# Tuning a minibinder against phosphoribosylformylglycinamidine synthase

Target sequence: MNYKIEIFHKDGVFDAEGEKVKSDIRDLGISGIKKVKTEQLYIINGNLTDKEIETVCKELLIDSVVQEYRIVDFQTITSHTQTESDIYSIEVFYKKGVTDAVGESTLKAIKDMGIENVNSVRTGRKYLLIGSLAESDLGKIATRILANTVVQEYKIS

Starting binder sequence: MYIEEYISEVKEAYAKGQPEGVVERGLERLFKAYREDLKEGKISIDEVVEAFRQVFLRLSHYMTLEQRIRAIELAAILREEYEERVKQ

In silico complex, binder last:
Amino acid sequence: MNYKIEIFHKDGVFDAEGEKVKSDIRDLGISGIKKVKTEQLYIINGNLTDKEIETVCKELLIDSVVQEYRIVDFQTITSHTQTESDIYSIEVFYKKGVTDAVGESTLKAIKDMGIENVNSVRTGRKYLLIGSLAESDLGKIATRILANTVVQEYKIS
Amino acid sequence: MYIEEYISEVKEAYAKGQPEGVVERGLERLFKAYREDLKEGKISIDEVVEAFRQVFLRLSHYMTLEQRIRAIELAAILREEYEERVKQ
Repeated sequence: MNYKIEIFHKDGVFDAEGEKVKSDIRDLGISGIKKVKTEQLYIINGNLTDKEIETVCKELLIDSVVQEYRIVDFQTITSHTQTESDIYSIEVFYKKGVTDAVGESTLKAIKDMGIENVNSVRTGRKYLLIGSLAESDLGKIATRILANTVVQEYKIS
Repeated sequence: MYIEEYISEVKEAYAKGQPEGVVERGLERLFKAYREDLKEGKISIDEVVEAFRQVFLRLSHYMTLEQRIRAIELAAILREEYEERVKQ
């Protein structure tokens, strides 16, 4: 089974990376950007109990002072046509065949915790972009700021 | 107890703006100290495992993912060494 874990800042916590990305976007001349929120992504392949997933999230993956997590159904990728709110999402992962060193280290750590039924871990970033953005703007943001397209892939939604 | 000294050292280093290396150095000292106490029978493996769990719970805010992975690895090494010794 695949478990997609999204890790994000608690309400009111400053998202320093989000602010840096927003600044980088404005430096490209894209002034319609209003806010950027970032999330860490983990895709865990294995057969884990609910308690084992919770242990991984709470005792390895999050900083519980400033972060929360959610577990989403990986096989049902929710693509939404954005409403009038002008909210867009860009997810970035390593391409197939490229080593995800953090994913490999995370897999080892999960096994070191005594959770054996895990096969692989992929890591990525999700960027929530809020503002008045054209489709061409989203492409520029993804390729010039967020992803190294030599080794990473991205999905705009 | 070793973990209280470690936790206090990390928090103090961050409060003083001098945190470089303190997490890693303290993990290595904690590992070595517990390894010796386990060999001498001064502490149980269950107590060591719980001590490392407390390090995470109380210091995760000050630790990168890589440092948290290292702490988990060190605890696993101690458990594995202990289990191998008691098999003999």

The target is phosphoribosylformylglycinamidine synthase, or one domain of it, from an unclassified member of the Elusimicrobiota. Its site combines a helical stretch (Lys58 to Leu61), a loop (Ile62 to Val66), a helical face running from Val102 to Met113, and Tyr42 on a strand. The 88-residue binder meets it with helices 3 and 4.

All structures and outcomes here are computed, not measured, and real binding may differ. Each step makes swaps in the working design, the best binder so far. Residues belong to the binder unless labelled as the target's.

## Step 1

Are glutamine 54 to glutamate and serine 60 to asparagine likely to make the binder stickier? Yes, likely stickier.

On helix 3, Ser60 only grazes target Asp63 and Ser64. The longer Asn60 hydrogen-bonds to target Ser64, including its backbone, and Arg68 gains packing against target Leu60. Position 54 makes no lasting contact either way, so the new amide is the likelier cause, though it is not tested alone. Both swaps are kept.

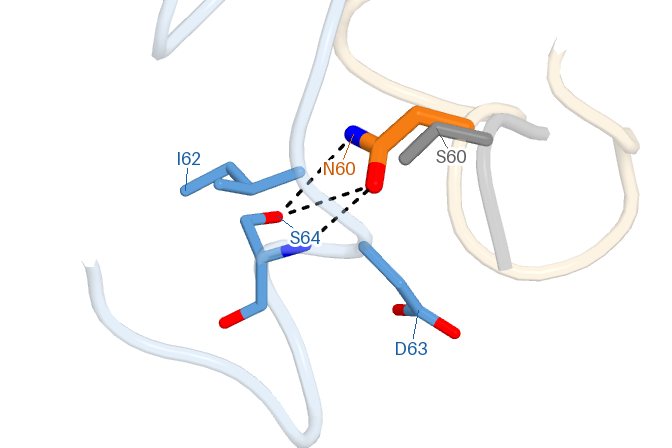
Serine 60 to asparagine beside target Ile62, Asp63 and Ser64, with the old side chain gray, the new one orange and target residues blue. Dashes in these pictures mark polar contacts in a single prediction; the discussion ignores those that don't recur across predictions.

## Step 2

Do tyrosine 6 to leucine and phenylalanine 56 to arginine weaken or strengthen the association? They strengthen it greatly, in the prediction.

Phe56 on helix 3 hardly reaches target Glu59, whereas the positive Arg56 forms a salt bridge with it and hydrogen-bonds to its backbone. Leu57 now rests against that glutamate, and Asn60 bonds to the backbone of target Ile62. Arg68 loses its bond to target Leu61, and Glu73 its bridge to target Lys108. Position 6, on helix 1, stays out of the interface. Both swaps enter the working design.

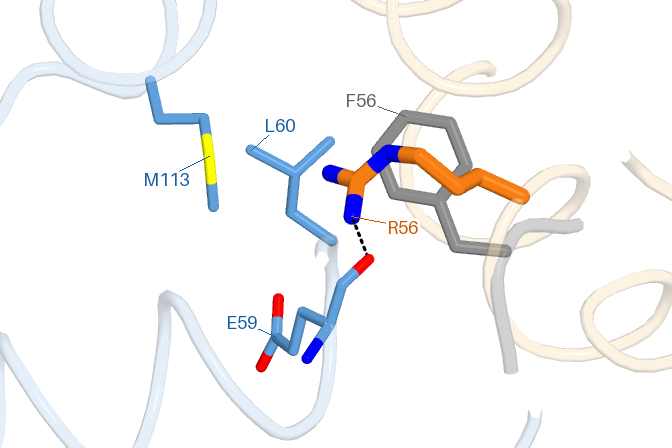
Phenylalanine 56 to arginine, with target Glu59, Leu60 and Met113.

## Step 3

What would you expect from lysine 32 to glutamate and isoleucine 69 to methionine? Expect roughly unchanged binding.

On helix 4, Met69 keeps isoleucine's packing against target Ser105 and Ala109 and adds target Thr106, suggesting that another sizeable hydrophobic residue can serve. Nearby contacts are both gained and lost, while position 32 on helix 2 has no stable partner. Neither swap is kept.

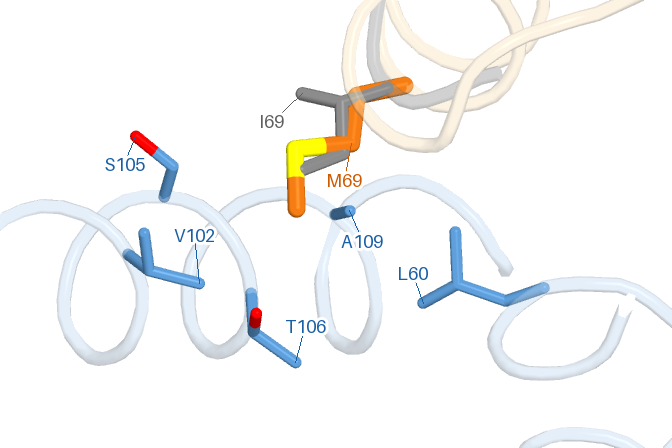
Isoleucine 69 to methionine, with target Ser105, Thr106 and Ala109.

## Step 4

Are leucine 65 to lysine and glutamate 73 to aspartate likely to make the binder stickier? No, likely far less sticky.

Leu65 on helix 4 nestles against target Tyr42 and Leu60. Lys65 hydrogen-bonds to the tyrosine but trades target Leu60 for Leu61. Asp73 bridges to target Lys108, yet sits near the like charge of target Asp112. The binder shifts, and Arg56 loses its backbone bond. Either ill-placed charge could be responsible, and both swaps are dropped.

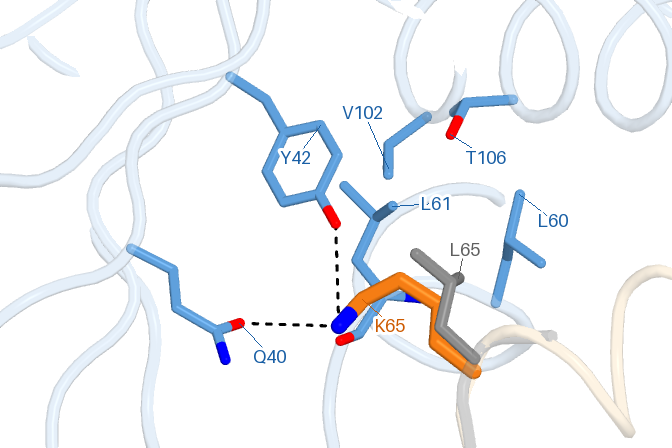
Leucine 65 to lysine, with target Tyr42, Leu60 and Leu61.

## Step 5

Do arginine 56 to threonine and leucine 57 to proline weaken or strengthen the association? They are predicted to weaken it sharply.

Thr56 keeps the backbone bond to target Glu59 but cannot form the salt bridge, and Pro57 gives up leucine's packing there. Proline also lacks the backbone hydrogen that helices rely on, so it may distort helix 3. The working design stands.

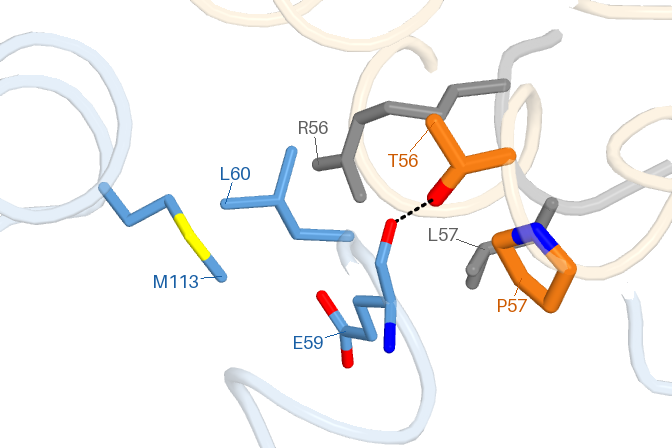
Arginine 56 to threonine and leucine 57 to proline, with target Glu59, Leu60 and Met113.

## Step 6

What would you expect from leucine 6 to tyrosine and glutamine 67 to histidine? Expect about the same binding.

Neither position holds a contact with the target, before or after. Since restoring Tyr6 appears to cost little, Arg56 probably accounts for the gain in step 2. Neither swap is adopted.

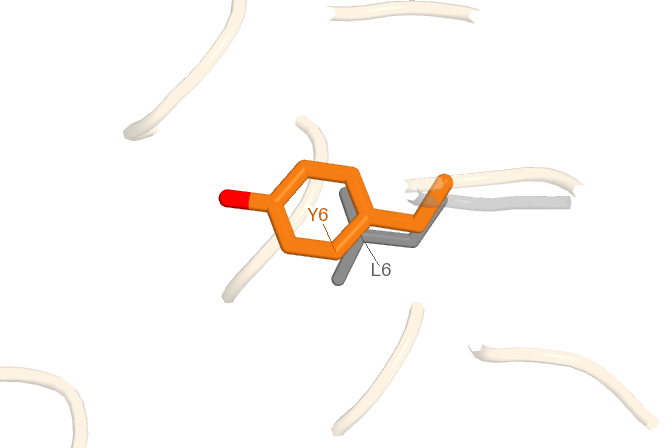
Leucine 6 to tyrosine, with no target residue near enough to draw.

## Step 7

Are arginine 56 to lysine and asparagine 60 to glutamate likely to make the binder stickier? No, likely less sticky.

Lys56 retains the backbone bond to target Glu59 but here lacks the salt bridge. Glu60 still bonds to target Ser64, but loses the backbone of target Ile62 and brings a negative charge near target Asp63. Both changes may hurt, and neither is kept.

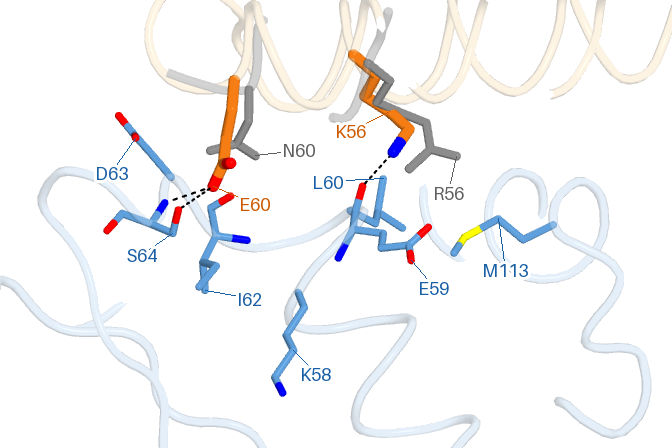
Arginine 56 to lysine and asparagine 60 to glutamate, with target Glu59, Ile62, Asp63 and Ser64.

## Step 8

Do leucine 65 to serine and isoleucine 69 to threonine weaken or strengthen the association? They greatly weaken the computed association.

Leu65 normally covers target Tyr42 and Leu60, and Ile69 covers target Ser105 and Ala109. Smaller, polar side chains would plausibly leave this surface poorly filled, but the variant cannot be placed reliably, so its contacts are unknown. It is set aside.

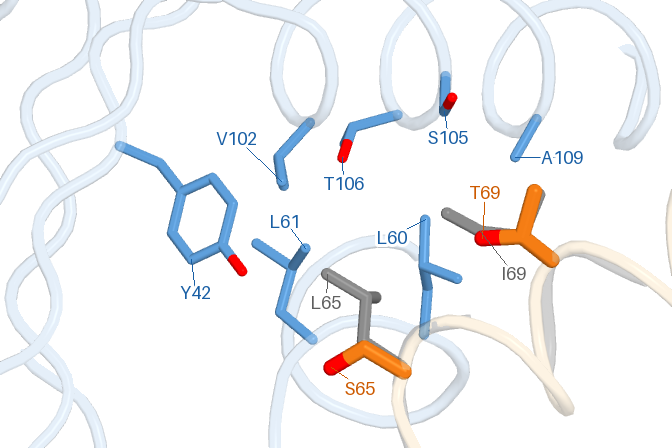
Leucine 65 to serine and isoleucine 69 to threonine, overlaid on the working design's pose, with target Tyr42, Leu60, Ser105 and Ala109.

## Step 9

What would you expect from asparagine 60 to aspartate and alanine 76 to serine? Expect weaker binding, most likely.

Aspartate has nearly asparagine's shape and still bonds to target Ser64. However, it lacks the amide's donor hydrogens, loses the bond to target Ile62, and may be repelled by target Asp63. Ser76 on helix 4 adds a hydrogen bond to target Asp112, so suspicion falls mainly on Asp60. Both swaps are discarded.

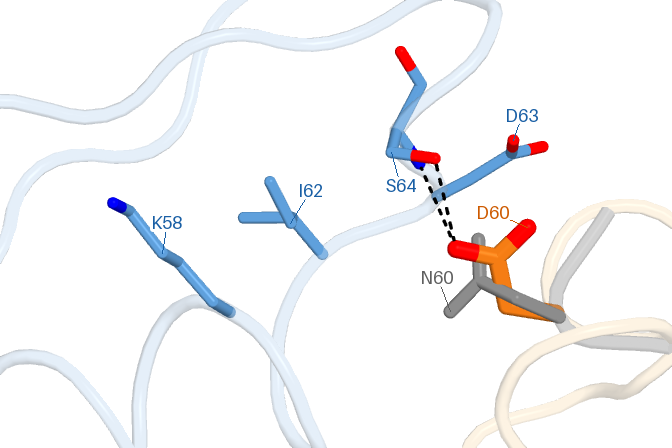
Asparagine 60 to aspartate, with target Ile62, Asp63 and Ser64.

## Step 10

Are arginine 68 to glutamine and isoleucine 72 to methionine likely to make the binder stickier? No, likely much less sticky.

From helix 4, Arg68 hydrogen-bonds to the target backbone at Leu60 and Ile62, while Ile72 fits against target Ala109, Asp112 and Met113. Glutamine may be too short, or methionine too flexible, but no dependable arrangement emerges to show which. The working design stays.

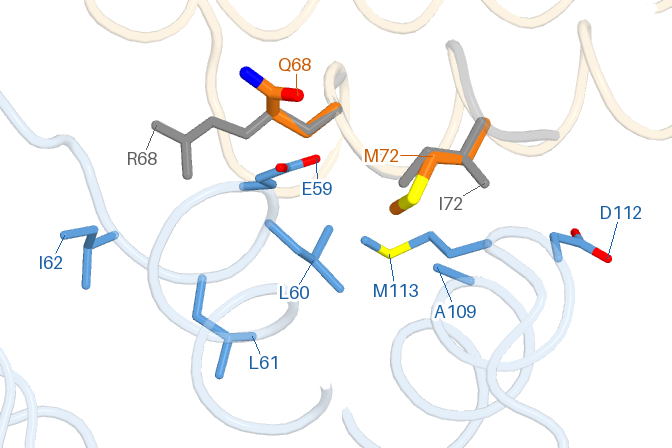
Arginine 68 to glutamine and isoleucine 72 to methionine, overlaid on the working design's pose, with target Leu60, Ile62, Ala109 and Met113.

## Step 11

Do arginine 56 to leucine and asparagine 60 to leucine weaken or strengthen the association? They weaken it, as modelled.

The new leucines only brush the target. Their side chains cannot replace the salt bridge to target Glu59 or the hydrogen bonds to the target loop, which suggests that this region prefers polar partners. Neither is retained.

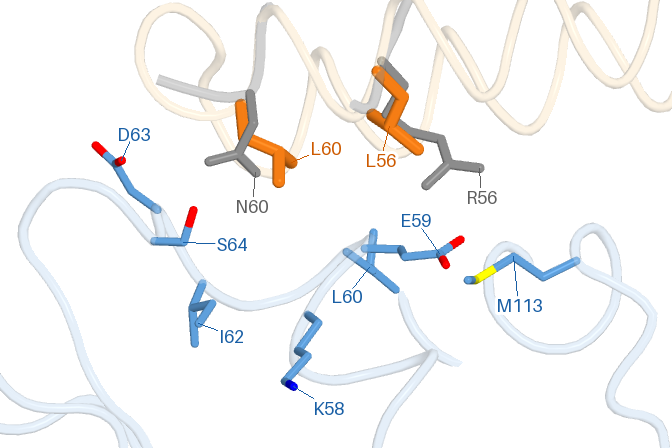
Arginine 56 and asparagine 60 each to leucine, with target Glu59, Ile62 and Ser64.

## Step 12

What would you expect from histidine 61 to aspartate and isoleucine 69 to glutamine? Expect much weaker binding.

His61 on helix 3 hydrogen-bonds to target Asp63 and leans on target Val65. Aspartate would set one acid against another, while Gln69 would put a polar group where isoleucine packs. Both explanations are inferences, since the variant's placement is uncertain. It is dropped.

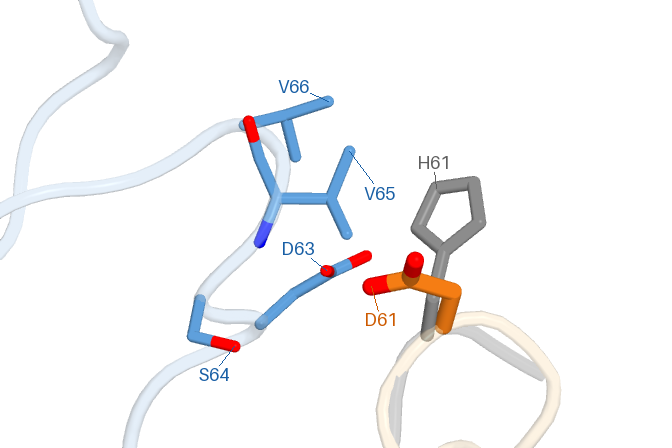
Histidine 61 to aspartate, overlaid on the working design's pose, with target Asp63 through Val66.

## Step 13

Are arginine 56 to lysine and glutamate 73 to tyrosine likely to make the binder stickier? No, likely less sticky.

This time Lys56 keeps both the salt bridge and the backbone bond to target Glu59. Tyr73, like Glu73, merely skims target Lys108 and Asp112. The contacts do not explain the decline, and neither swap carries forward.

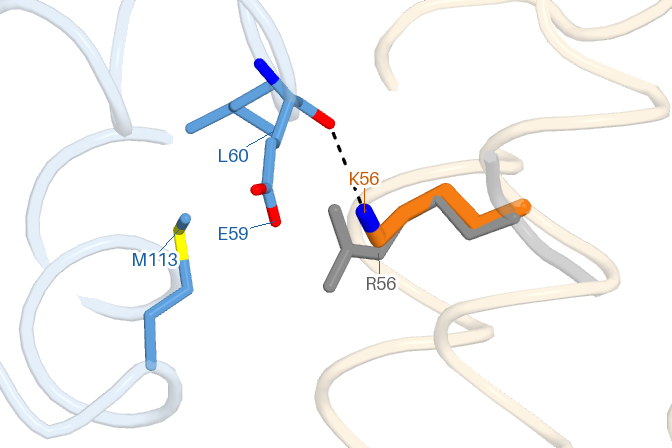
Arginine 56 to lysine, with target Glu59, Leu60 and Met113.

## Step 14

Do isoleucine 69 to threonine and arginine 79 to asparagine weaken or strengthen the association? They are expected to weaken it severely.

The variant has no trustworthy docked position. Arg79 has no lasting target contact to lose, so the likelier cause is the smaller, polar Thr69 opposite target Ser105 and Ala109, consistent with step 8. The working design is unchanged.

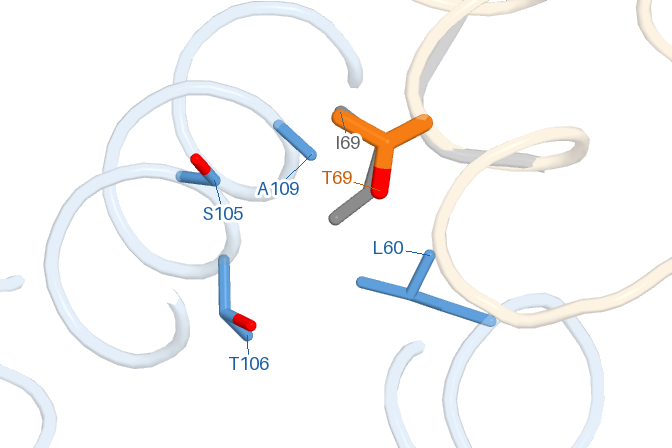
Isoleucine 69 to threonine, overlaid on the working design's pose, with target Ser105, Thr106 and Ala109.

## Step 15

What would you expect from tyrosine 2 to leucine and glutamate 12 to lysine? Expect little change in binding.

Both sit on helix 1 and neither engages the target, before or after, which probably explains why even a charge reversal is tolerated. They are not kept.

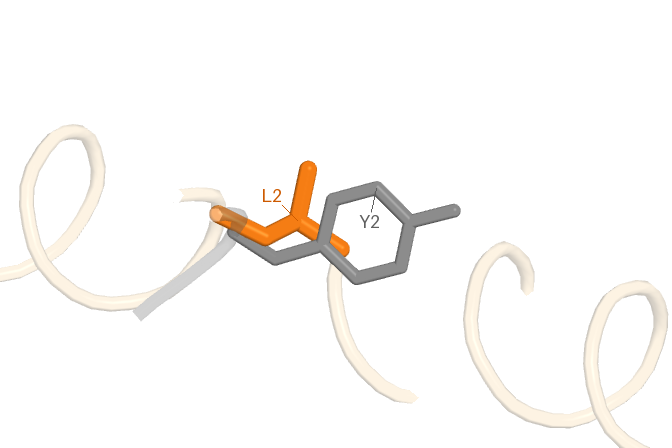
Tyrosine 2 to leucine, with no target residue near enough to draw.

## Step 16

Are arginine 56 to histidine and isoleucine 69 to arginine likely to make the binder stickier? No, likely far less sticky.

Histidine, shorter and mostly neutral, would probably forfeit the salt bridge to target Glu59. Arg69 would push a bulky, charged group toward target Ser105 and Ala109. The modelled complex is too uncertain to confirm either idea, and both swaps are rejected.

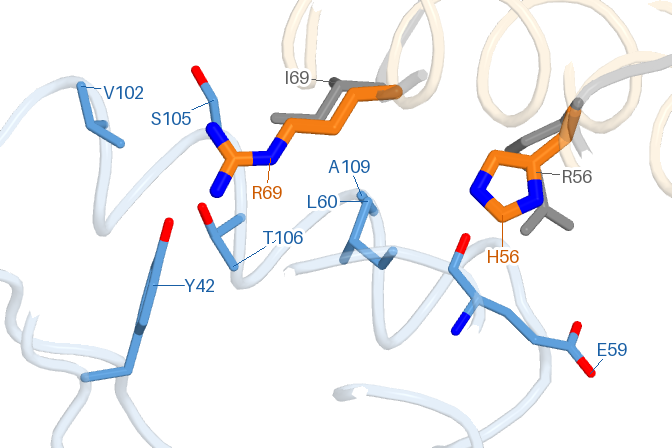
Arginine 56 to histidine and isoleucine 69 to arginine, overlaid on the working design's pose, with target Glu59, Ser105 and Ala109.

## Step 17

Do arginine 53 to tyrosine and histidine 61 to isoleucine weaken or strengthen the association? They weaken it greatly, by prediction.

On helix 3, tyrosine lacks the charge that pairs Arg53 with target Glu59, and isoleucine cannot reproduce the hydrogen bond from His61 to target Asp63. Either loss could matter, though the new contacts cannot be read reliably. Neither swap stays.

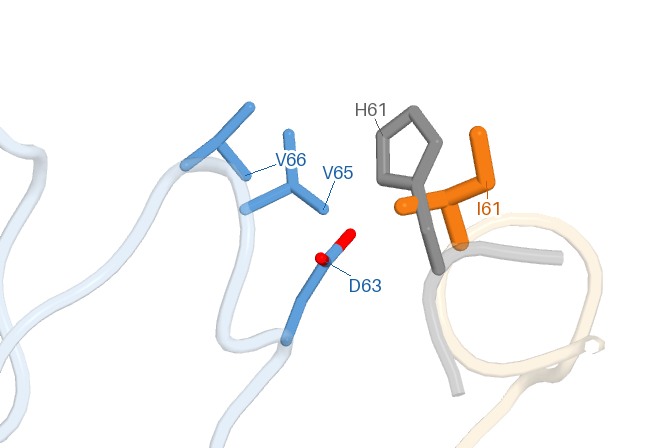
Histidine 61 to isoleucine, with target Asp63, Val65 and Val66.

## Step 18

What would you expect from asparagine 60 to glutamate and glutamate 73 to alanine? Expect weaker binding, probably.

Glu60 again keeps target Ser64, loses target Ile62 and approaches the negative target Asp63. Position 73 makes only glancing contact either way. Together with steps 7 and 9, this points to an acid at position 60 as the problem. Both swaps are dropped.

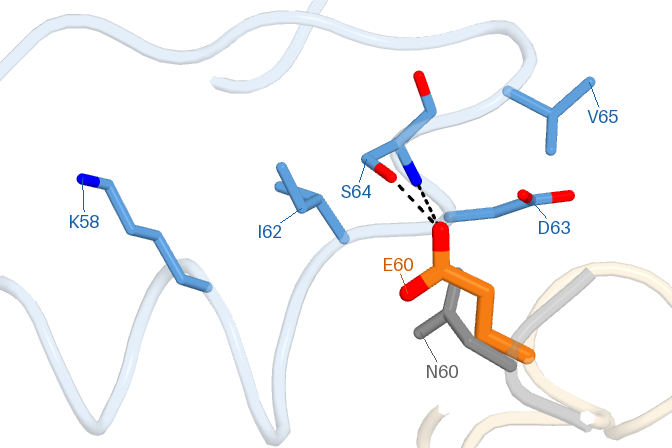
Asparagine 60 to glutamate, with target Ile62, Asp63 and Ser64.

## The resulting design

The best design comes from step 2 and is predicted to bind far better than the start. It carries tyrosine 6 to leucine, glutamine 54 to glutamate, phenylalanine 56 to arginine and serine 60 to asparagine.

Final binder sequence: MYIEELISEVKEAYAKGQPEGVVERGLERLFKAYREDLKEGKISIDEVVEAFREVRLRLNHYMTLEQRIRAIELAAILREEYEERVKQ

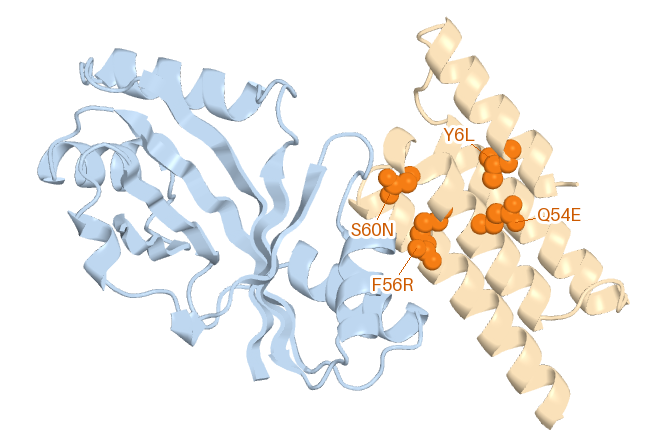
The final complex, with the target pale blue, the binder pale orange and side chains that differ from the start as orange spheres.

## What this target wants

On helix 3, the predictions favor positive charges and hydrogen-bond donors facing the target's acidic stretch. Arg53 and Arg56 pair with target Glu59, with Leu57 packed alongside. The neutral amide of Asn60 bonds to target Ile62 and Ser64, and His61 engages target Asp63.

On helix 4, they favor hydrophobic packing: Leu65 against target Tyr42 and Leu60, isoleucine or methionine at 69 against target Ser105 and Ala109, and Ile72 against target Ala109, Asp112 and Met113. Ala76 borders this patch, and the long Arg68 reaches the target backbone.

Because the swaps come in pairs, individual preferences remain inferences. With that caution, the predictions favor keeping arginine at 56 and avoiding acids or leucine at 60, aspartate or isoleucine at 61, proline at 57, and polar or charged side chains at 65 and 69.